A protruding histidine is an awkward thing to bind, because its ring has flat faces that suit close packing and nitrogens that need hydrogen-bond partners. This site on a SLAP domain-containing protein from Bacillaceae presented one in a polar loop, beside a surface where aromatic and aliphatic side chains mixed with charged ones. The binder that had to satisfy both was a nanobody. All structures and binding effects described here came from computation, and none was measured.

Target sequence: MTLLFEEKWDRTIAPRDRQMFQTIYEQNPIEKGRLKFVPVRAAFNHQGCVLASVCILNGTEDWLLQDRLLYYKEKDDVVAKERFTHDLIIPSMTAVPWTFIYHPNSFIQPPSLHNWDISL

Starting nanobody: QVQLVESGGGLVQAGGSLRLSCVVSGSISSDIAVGWYRQAPGKQRELVAAITSDGTTNYVDSVKGRFTISKDNAKKTVYLQMNSLKPEDTADYFCNLKSETNPFFDVWGQGTQVTVSS

Computed backbone of the complex, before any changes:
């Protein structure tokens, strides 16, 4: 069971943010057989996209972030959905920080950035 | 540490021009976009103009054709050229850096006041 920073993240993450993910990892045990997205922070960029950072907890087999439809929800309402393909494999029993970017053309309703999560 | 210092504000007559500057100190990544925001008394802060890392610009409708955002990477400076100024452009103007991809990066300057007299 490990916390793994993808190469670009590892190179660029501020020490304060690295410690924050370490704390989240320590507080959220990886459960065997379960894939979980722990919400960390959401923000808008200047283009109006939602930048949603999570800690991905993979208790399943190696999980490939390829052709995955992921829902951004607020208080159980689907606010946005997008299909993601990235060069990322999350090994079994591994936690990986990641930021999902939802573009305005994917918004079903205006995002508030409150009480949000990401799910399959 | 990344810091922003705005300058170039002041008092100007309607129809006049001002150029705001935002000087960036410190190291920034290549995915940083810069926005100019303004806030008039009693109003919410609104985006005026933004320039993305690839140089794409956008503007709020009320300033299109009058304001131009630009950057000089060598000087680490972002400009807002404001022409044909109107009294409704009176506000505090703020420079803001955001990452296009990292929600943990969001840096604001202290602002510079623009007052447009009729």
């Amino acid at each position: 069971m490990t916390l793994l920073f993808e190469e670009k993240w590892d190179r660029t993450i501020a020490p304060r943010d690295r410690q924050m993910f370490q704390t989240i990892y320590e507080q959220n045990p990886i459960e065997k057989g379960r894939l979980k997205f722990v919400p960390v922070r959401a923000a808008f960029n200047h283009q109006g996209c939602v930048l949603a950072s999570v800690c991905i907890l993979n208790g399943t087999e190696d999980w490939l972030l390829q052709d995955r439809l992921l829902y951004y929800k607020e208080k159980d309402d689907v606010v946005a959905k997008e299909r993601f393909t990235h060069d990322l494999i999350i090994p079994s029993m591994t936690a990986v920080p990641w930021t999902f970017i939802y573009h305005p053309n994917s918004f079903i309703q205006p995002p508030s950035l409150h009480n949000w999560d990401i799910s399959l | 540490q990344v810091q922003l210092v705005e300058s170039g504000g002041g008092l100007v007559q309607a129809g006049g021009s001002l150029r705001l500057s935002c000087v960036v100190s410190g190291s920034i990544s290549s995915d940083i976009a810069v926005g100019w925001y303004r806030q008039a008394p009693g109003k919410q802060r609104e985006l005026v103009a933004a320039i993305t890392s690839d140089g794409t610009t956008n503007y709020v409708d009320s300033v299109k054709g009058r304001f131009t955002i630009s950057k000089d990477n060598a000087k680490k400076t972002v400009y807002l050229q404001m022409n044909s100024l109107k009294p409704e452009d009176t506000a505090d103007y703020f420079c803001n850096l955001k990452s296009e991809t990292n929600p943990f990066f969001d840096v604001w300057g202290q602002g510079t006041q623009v007052t447009v007299s009729s």

Residues are numbered sequentially along each chain, without an antibody numbering scheme. In the starting model, binder residues A33, G35, Y37, A50, N96 and K98 surrounded the target's H46, while the binder's CDR3 reached across the neighboring strands to a helical region. Each variant was made from the incumbent, the best design up to then, and compared with it.

## Variant 1: positions 96 and 102

N96->F and N102->L were made together in CDR3. N96 had hydrogen-bonded to the target's H46 and rested against it, whereas N102 only grazed the target's L51. The pair was predicted to be deleterious, and the binder could not be placed with confidence. Phenylalanine may have crowded the histidine while removing a polar partner, but this variant alone could not separate the replacements.

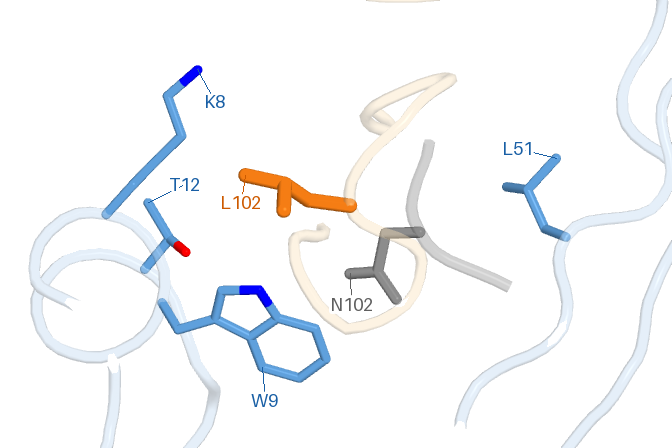
N102->L is shown near target K8, W9, T12 and L51, with the old side chain gray, the new one orange and target residues blue. Here and below, any dashes link polar atoms that lie close in one sampled model; a bond that most other predictions lack is treated as absent in the text.

## Variant 2: position 105

F105->L changed a CDR3 residue with no consistent hold on the target. The replacement was predicted to be neutral and was not kept. Leucine made no lasting contact either, so the interface seemed indifferent to which of these hydrophobic side chains sat there.

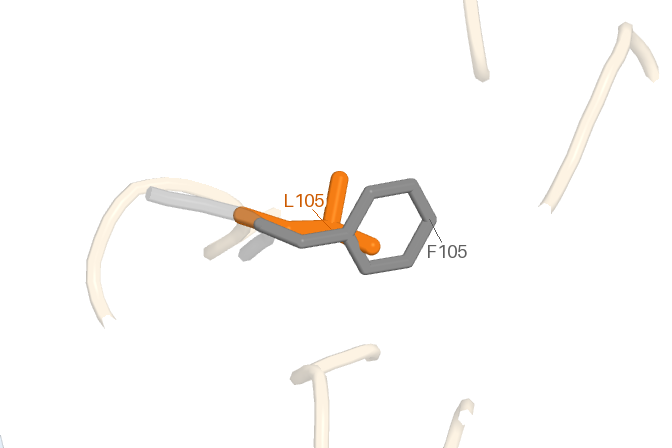
F105->L is shown with no target residue close enough to draw.

## Variant 3: positions 96 and 104

N96->T altered the same histidine partner, and F104->H replaced a CDR3 ring that lay against target D17, M20, F21, V40, R41 and S53. The variant scored below the incumbent and had no reliable binding geometry. Threonine might fall short of target H46, and a polar imidazole might suit the methionine and phenylalanine poorly; either could have been responsible.

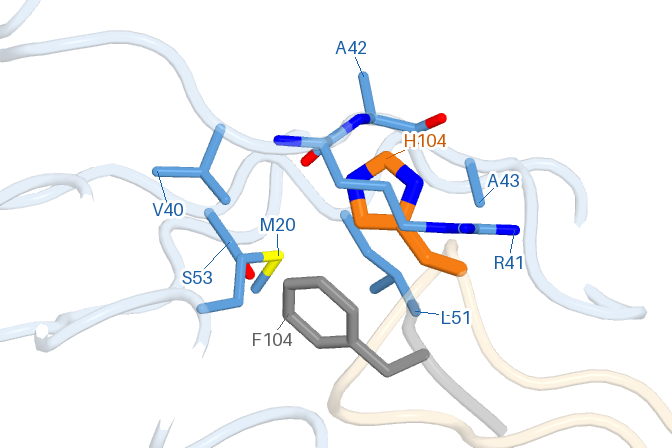
F104->H is overlaid on the earlier pose among target M20, V40, R41, A42, A43, L51 and S53.

## Variant 4: positions 100 and 101

E100->V and T101->L came next in CDR3. The backbone of E100 had hydrogen-bonded to target N45, and T101 had leaned on target I101. Together they were predicted to be harmful. The model gave no dependable complex, perhaps because the new hydrophobic side chains changed how the loop presented its backbone.

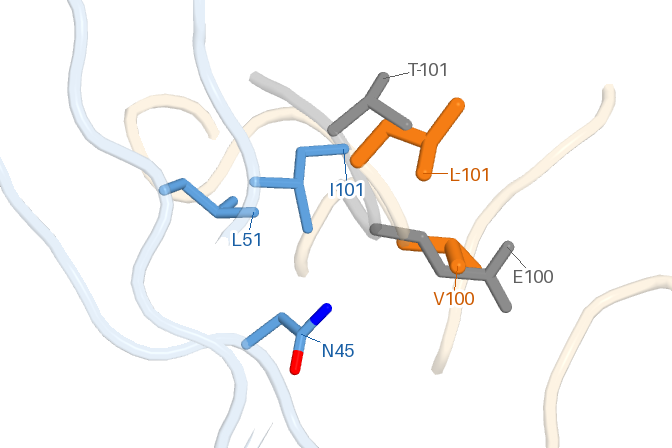
E100->V and T101->L are overlaid on the earlier pose near target N45, L51 and I101.

## Variant 5: position 100

E100->G removed the side chain from the residue whose backbone bonded to target N45. This design was inferior by the score, with an uncertain placement. Glycine can form the same backbone bond, so the contacts did not explain the loss, though a more flexible CDR3 might.

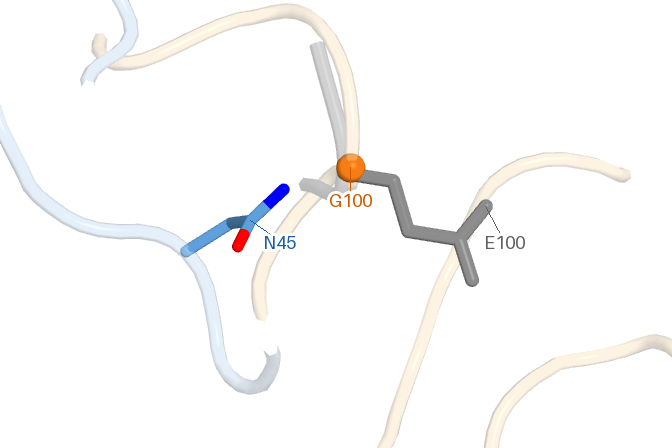
E100->G is shown beside target N45.

## Variant 6: position 98

K98->R exchanged one positive residue for another where CDR3 pressed against target N45 and H46. Conservative as it was, the replacement was predicted to be deleterious. No trustworthy arrangement emerged. With the charge unchanged, shape was the likelier cause, since a broad guanidinium group may not fit where a slender lysine did.

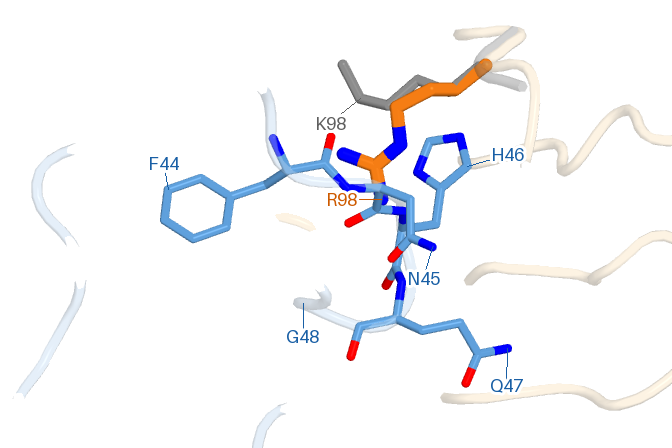
K98->R is overlaid on the earlier pose beside target F44, N45, H46, Q47 and G48.

## Variant 7: position 103

P103->E put an acid in place of the CDR3 proline that sat against target R41 and L51. It scored far below the incumbent, and the complex could not be modelled convincingly. Any attraction to the arginine was probably outweighed by losing a rigid, nonpolar ring and bringing a charge up to the leucine.

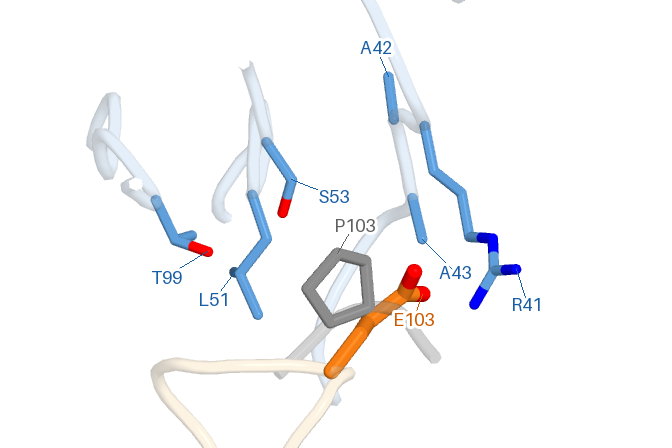
P103->E is shown near target R41, A42, A43, L51, S53 and T99.

## Variant 8: positions 35 and 98

G35->M in CDR1 accompanied K98->S in CDR3. The glycine backbone had hydrogen-bonded to target H46, and the lysine had flanked target N45 and H46. The combination was predicted to be harmful and left the binding mode unresolved. Added bulk on one side of the histidine, lost packing on the other, or both could account for it.

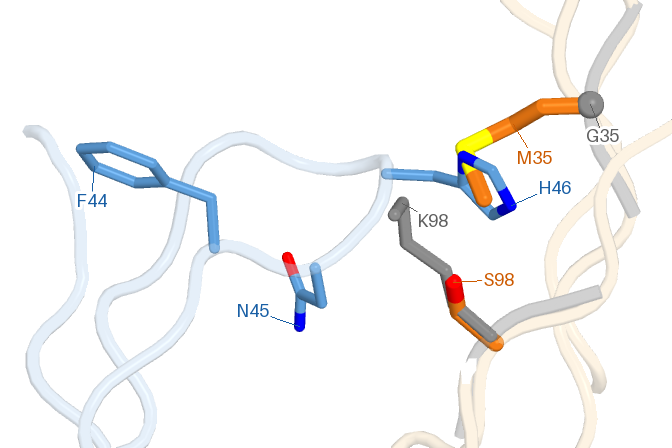
G35->M and K98->S are overlaid on the earlier pose near target F44, N45 and H46.

## Variant 9: positions 35 and 50

G35->S and A50->N enlarged the backbone partner of target H46 and a CDR2 alanine that touched the same histidine. By the score, the result was inferior. Neither new residue held a contact, and the binder moved. Its A33 and Y37 lost their hold on H46, while its T52, N102 and F105 met target H46, W9 and T12, respectively. The pocket may have become too small for the ring.

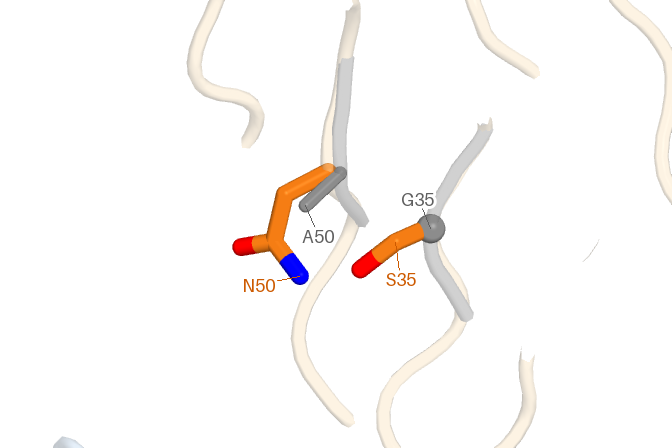
G35->S and A50->N are shown with the old binder laid onto the new pose and no target residue close enough to draw.

## Variant 10: positions 35 and 99

G35->K and S99->R introduced positive charges at the glycine bonded to target H46 and at a CDR3 serine that merely brushed target N45 and L51. The pair was predicted to be strongly deleterious. No credible complex formed in the model. Burying lysine beside the histidine would be costly, although the arginine may have contributed too.

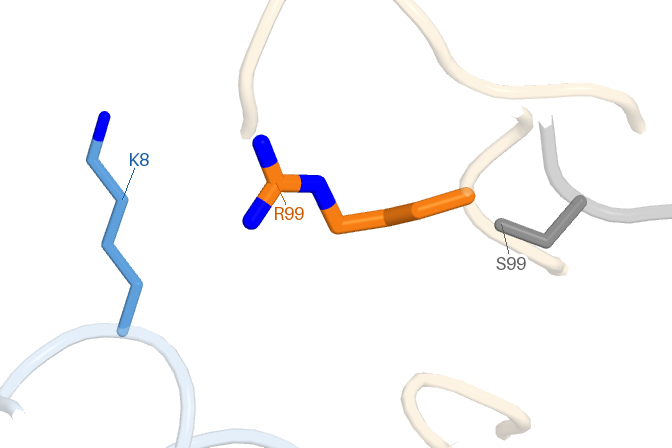
S99->R is shown near target K8.

## Variant 11: position 35

G35->Q changed only the glycine whose backbone bonded to target H46. The variant scored below the incumbent. Glutamine found no stable partner, and the binder slid much as in variant 9, trading the same A33 and Y37 contacts for the same new ones. This isolated replacement suggested that the glycine mattered for the room it left.

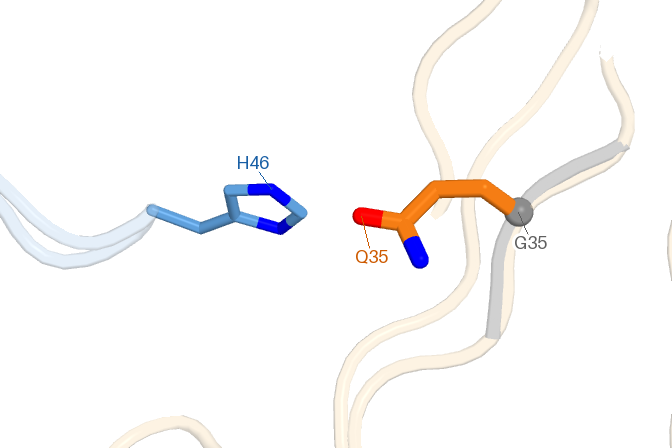
G35->Q is shown near target H46, with the old binder laid onto the new pose.

## Variant 12: positions 100 and 101

E100->T and T101->I revisited the CDR3 residues that met target N45 and I101, respectively. These were predicted to be very harmful, and the binder's position was left in doubt. Glutamate had now given way to valine, glycine and threonine with a loss each time, consistent with a role in shaping the loop. The isoleucine's share was unknown.

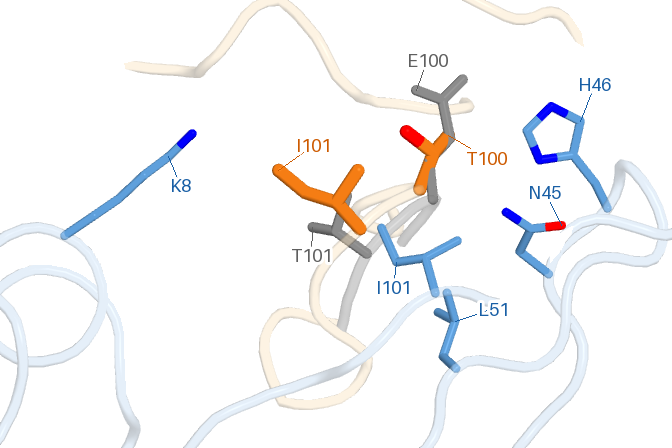
E100->T and T101->I are shown near target K8, N45, H46, L51 and I101.

## Variant 13: positions 34 and 35

V34->L and G35->T changed adjacent CDR1 residues, the first only marginally touching target H46 and the second bonded to it through the backbone. The design proved inferior by the score and yielded no firm placement. Threonine plausibly filled space the histidine needed, but the leucine was never tested separately.

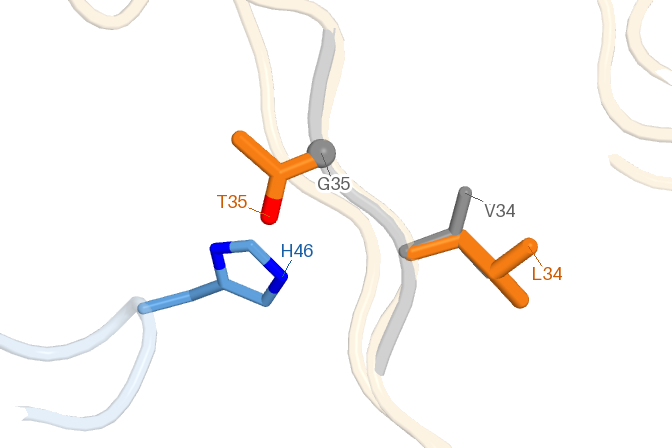
V34->L and G35->T are overlaid on the earlier pose near target H46.

## Variant 14: positions 33 and 35

A33->L and G35->R replaced CDR1 residues that each made a backbone hydrogen bond to target H46, with the alanine also lying against it. The variant fell far below the incumbent in score. Its docking was unreliable, as might be expected if larger side chains shut the histidine out.

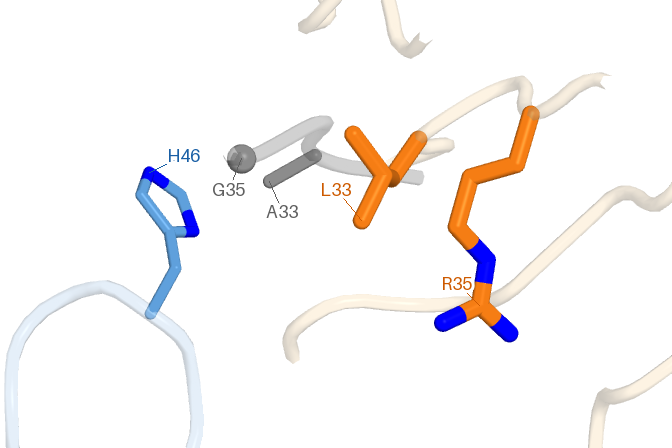
A33->L and G35->R are shown beside target H46.

## Variant 15: position 102

N102->L was made alone, at the CDR3 residue that only skimmed target L51. It was predicted to be strongly beneficial and became the incumbent. Leucine settled against target W9 and T99, and binder P103 gained target S53, although binder T52 and F104 lost touch with target Q47 and V40, respectively. Covering the tryptophan with a nonpolar side chain probably explained the gain. In hindsight, N96->F was the likely liability in variant 1.

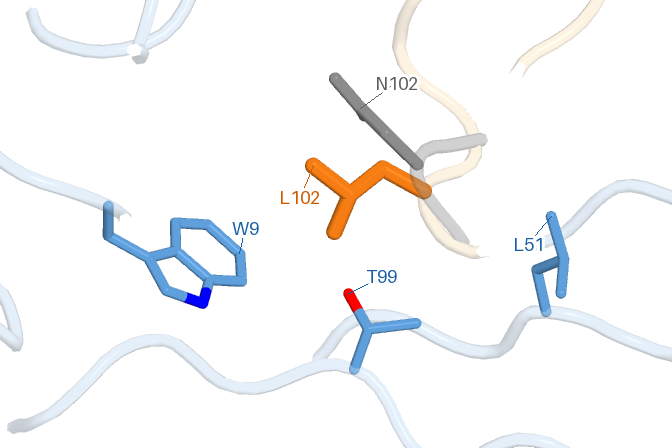
N102->L is shown with target W9, L51 and T99.

## Variant 16: positions 33 and 105

A33->S and F105->L were added to the design carrying L102. There, A33 had bonded to target H46 through its backbone, and F105 had no regular target contact. The variant scored far above the incumbent, and both replacements were carried forward.

S33 hydrogen-bonded to target H46 and nestled against it, while L105 stayed out of contact. Binder N58 gained a hydrogen bond to target Q47. Binder N96 regained its bond to H46 but no longer packed against it, and binder G35 and Y37 lost their bonds to it. Since F105->L had been neutral earlier, the serine's small polar side chain was the likelier cause, though it was never tested alone.

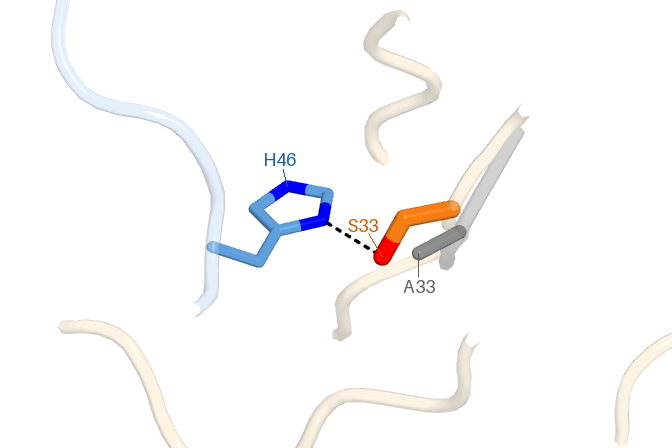
A33->S is shown beside target H46.

## Variant 17: positions 96 and 99

N96->Q lengthened a hydrogen-bond partner of target H46, and S99->T added a methyl group to a CDR3 residue at the fringe of target N45 and L51. The pair was predicted to be severely deleterious, with no well-defined complex. A longer amide may have overshot the histidine, or the branched threonine may have disturbed the loop.

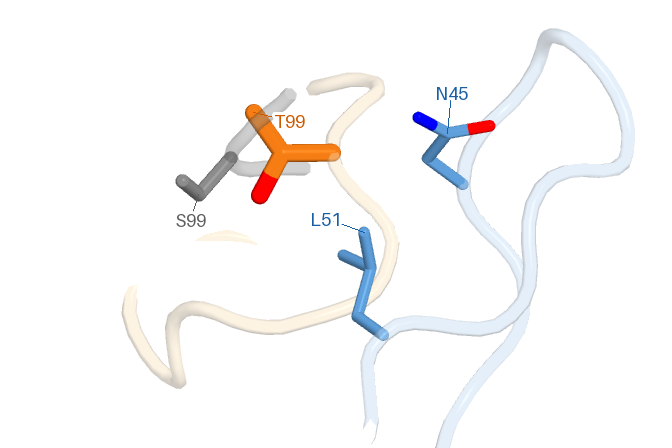
S99->T is overlaid on the earlier pose near target N45 and L51.

## Variant 18: position 33

S33->L replaced the CDR1 serine that both bonded to and touched target H46. This was far inferior by the score. Leucine kept no contact, and the binder was displaced: its Y37 and A50 left H46 and its N58 lost the bond to target Q47, while its P103 picked up target T99. As in variant 14, leucine appeared too bulky here.

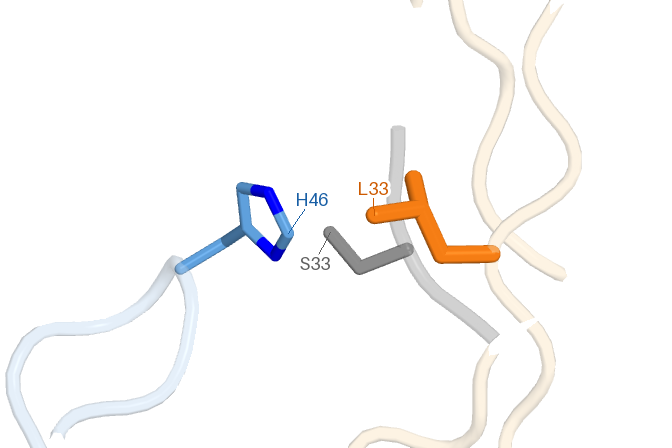
S33->L is shown near target H46.

## Variant 19: positions 96 and 101

N96->Y and T101->Y put aromatic rings where the binder had bonded to target H46 and rested on target I101. They were predicted to be highly harmful, and no convincing pose was found. Tyrosine at 96 may have spoiled the close fit that asparagine offered, but the effect of the other tyrosine could not be separated.

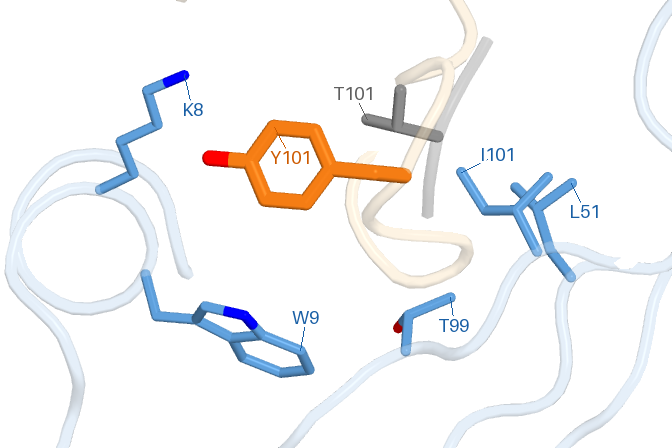
T101->Y is shown near target K8, W9, L51, T99 and I101.

## What the predictions favored

The best design was variant 16, carrying A33->S, N102->L and F105->L. It scored far above the starting nanobody, and its modelled interface was confident.

Final nanobody: QVQLVESGGGLVQAGGSLRLSCVVSGSISSDISVGWYRQAPGKQRELVAAITSDGTTNYVDSVKGRFTISKDNAKKTVYLQMNSLKPEDTADYFCNLKSETLPFLDVWGQGTQVTVSS

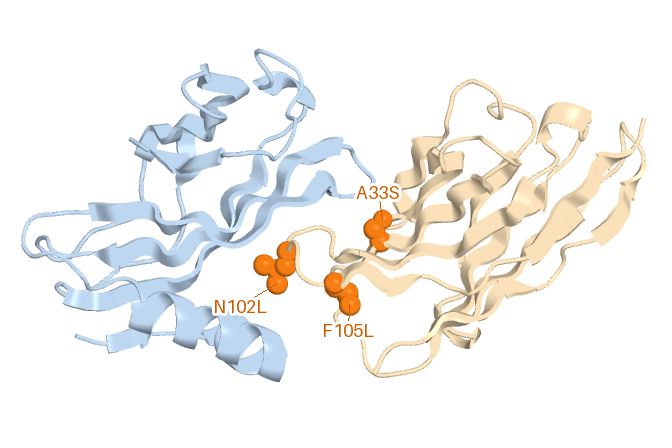
The final complex is shown with the target pale blue, the binder pale orange and the side chains that differ from the start as orange spheres.

Around target H46, the predictions favored a snug pocket with compact polar partners. Binder S33 and N96 supplied hydrogen bonds, Y37, A50 and K98 formed the walls, and G35 apparently left room. Binder T52 and N58 attended to the adjacent target Q47, and the backbone of binder E100 held target N45.

On the neighboring surface they favored nonpolar side chains from CDR3. Binder L102 covered target W9, and binder P103 lay on target R41, A43, L51 and S53. Binder F104 spanned target W9, D17, M20, F21, R41 and S53, while the smaller binder T101 touched target I101. Binder position 105 accepted either phenylalanine or leucine.

The clearest things to avoid in the binder were leucine at 33, a side chain at 35, arginine at 98, glycine at 100 and glutamate at 103. Replacements at 96, 99, 101 and 104 also accompanied predicted losses, but only in pairs, so those warnings were less certain. Overall, the predictions favored keeping the histidine pocket small and polar and placing added hydrophobic surface against the target's W9.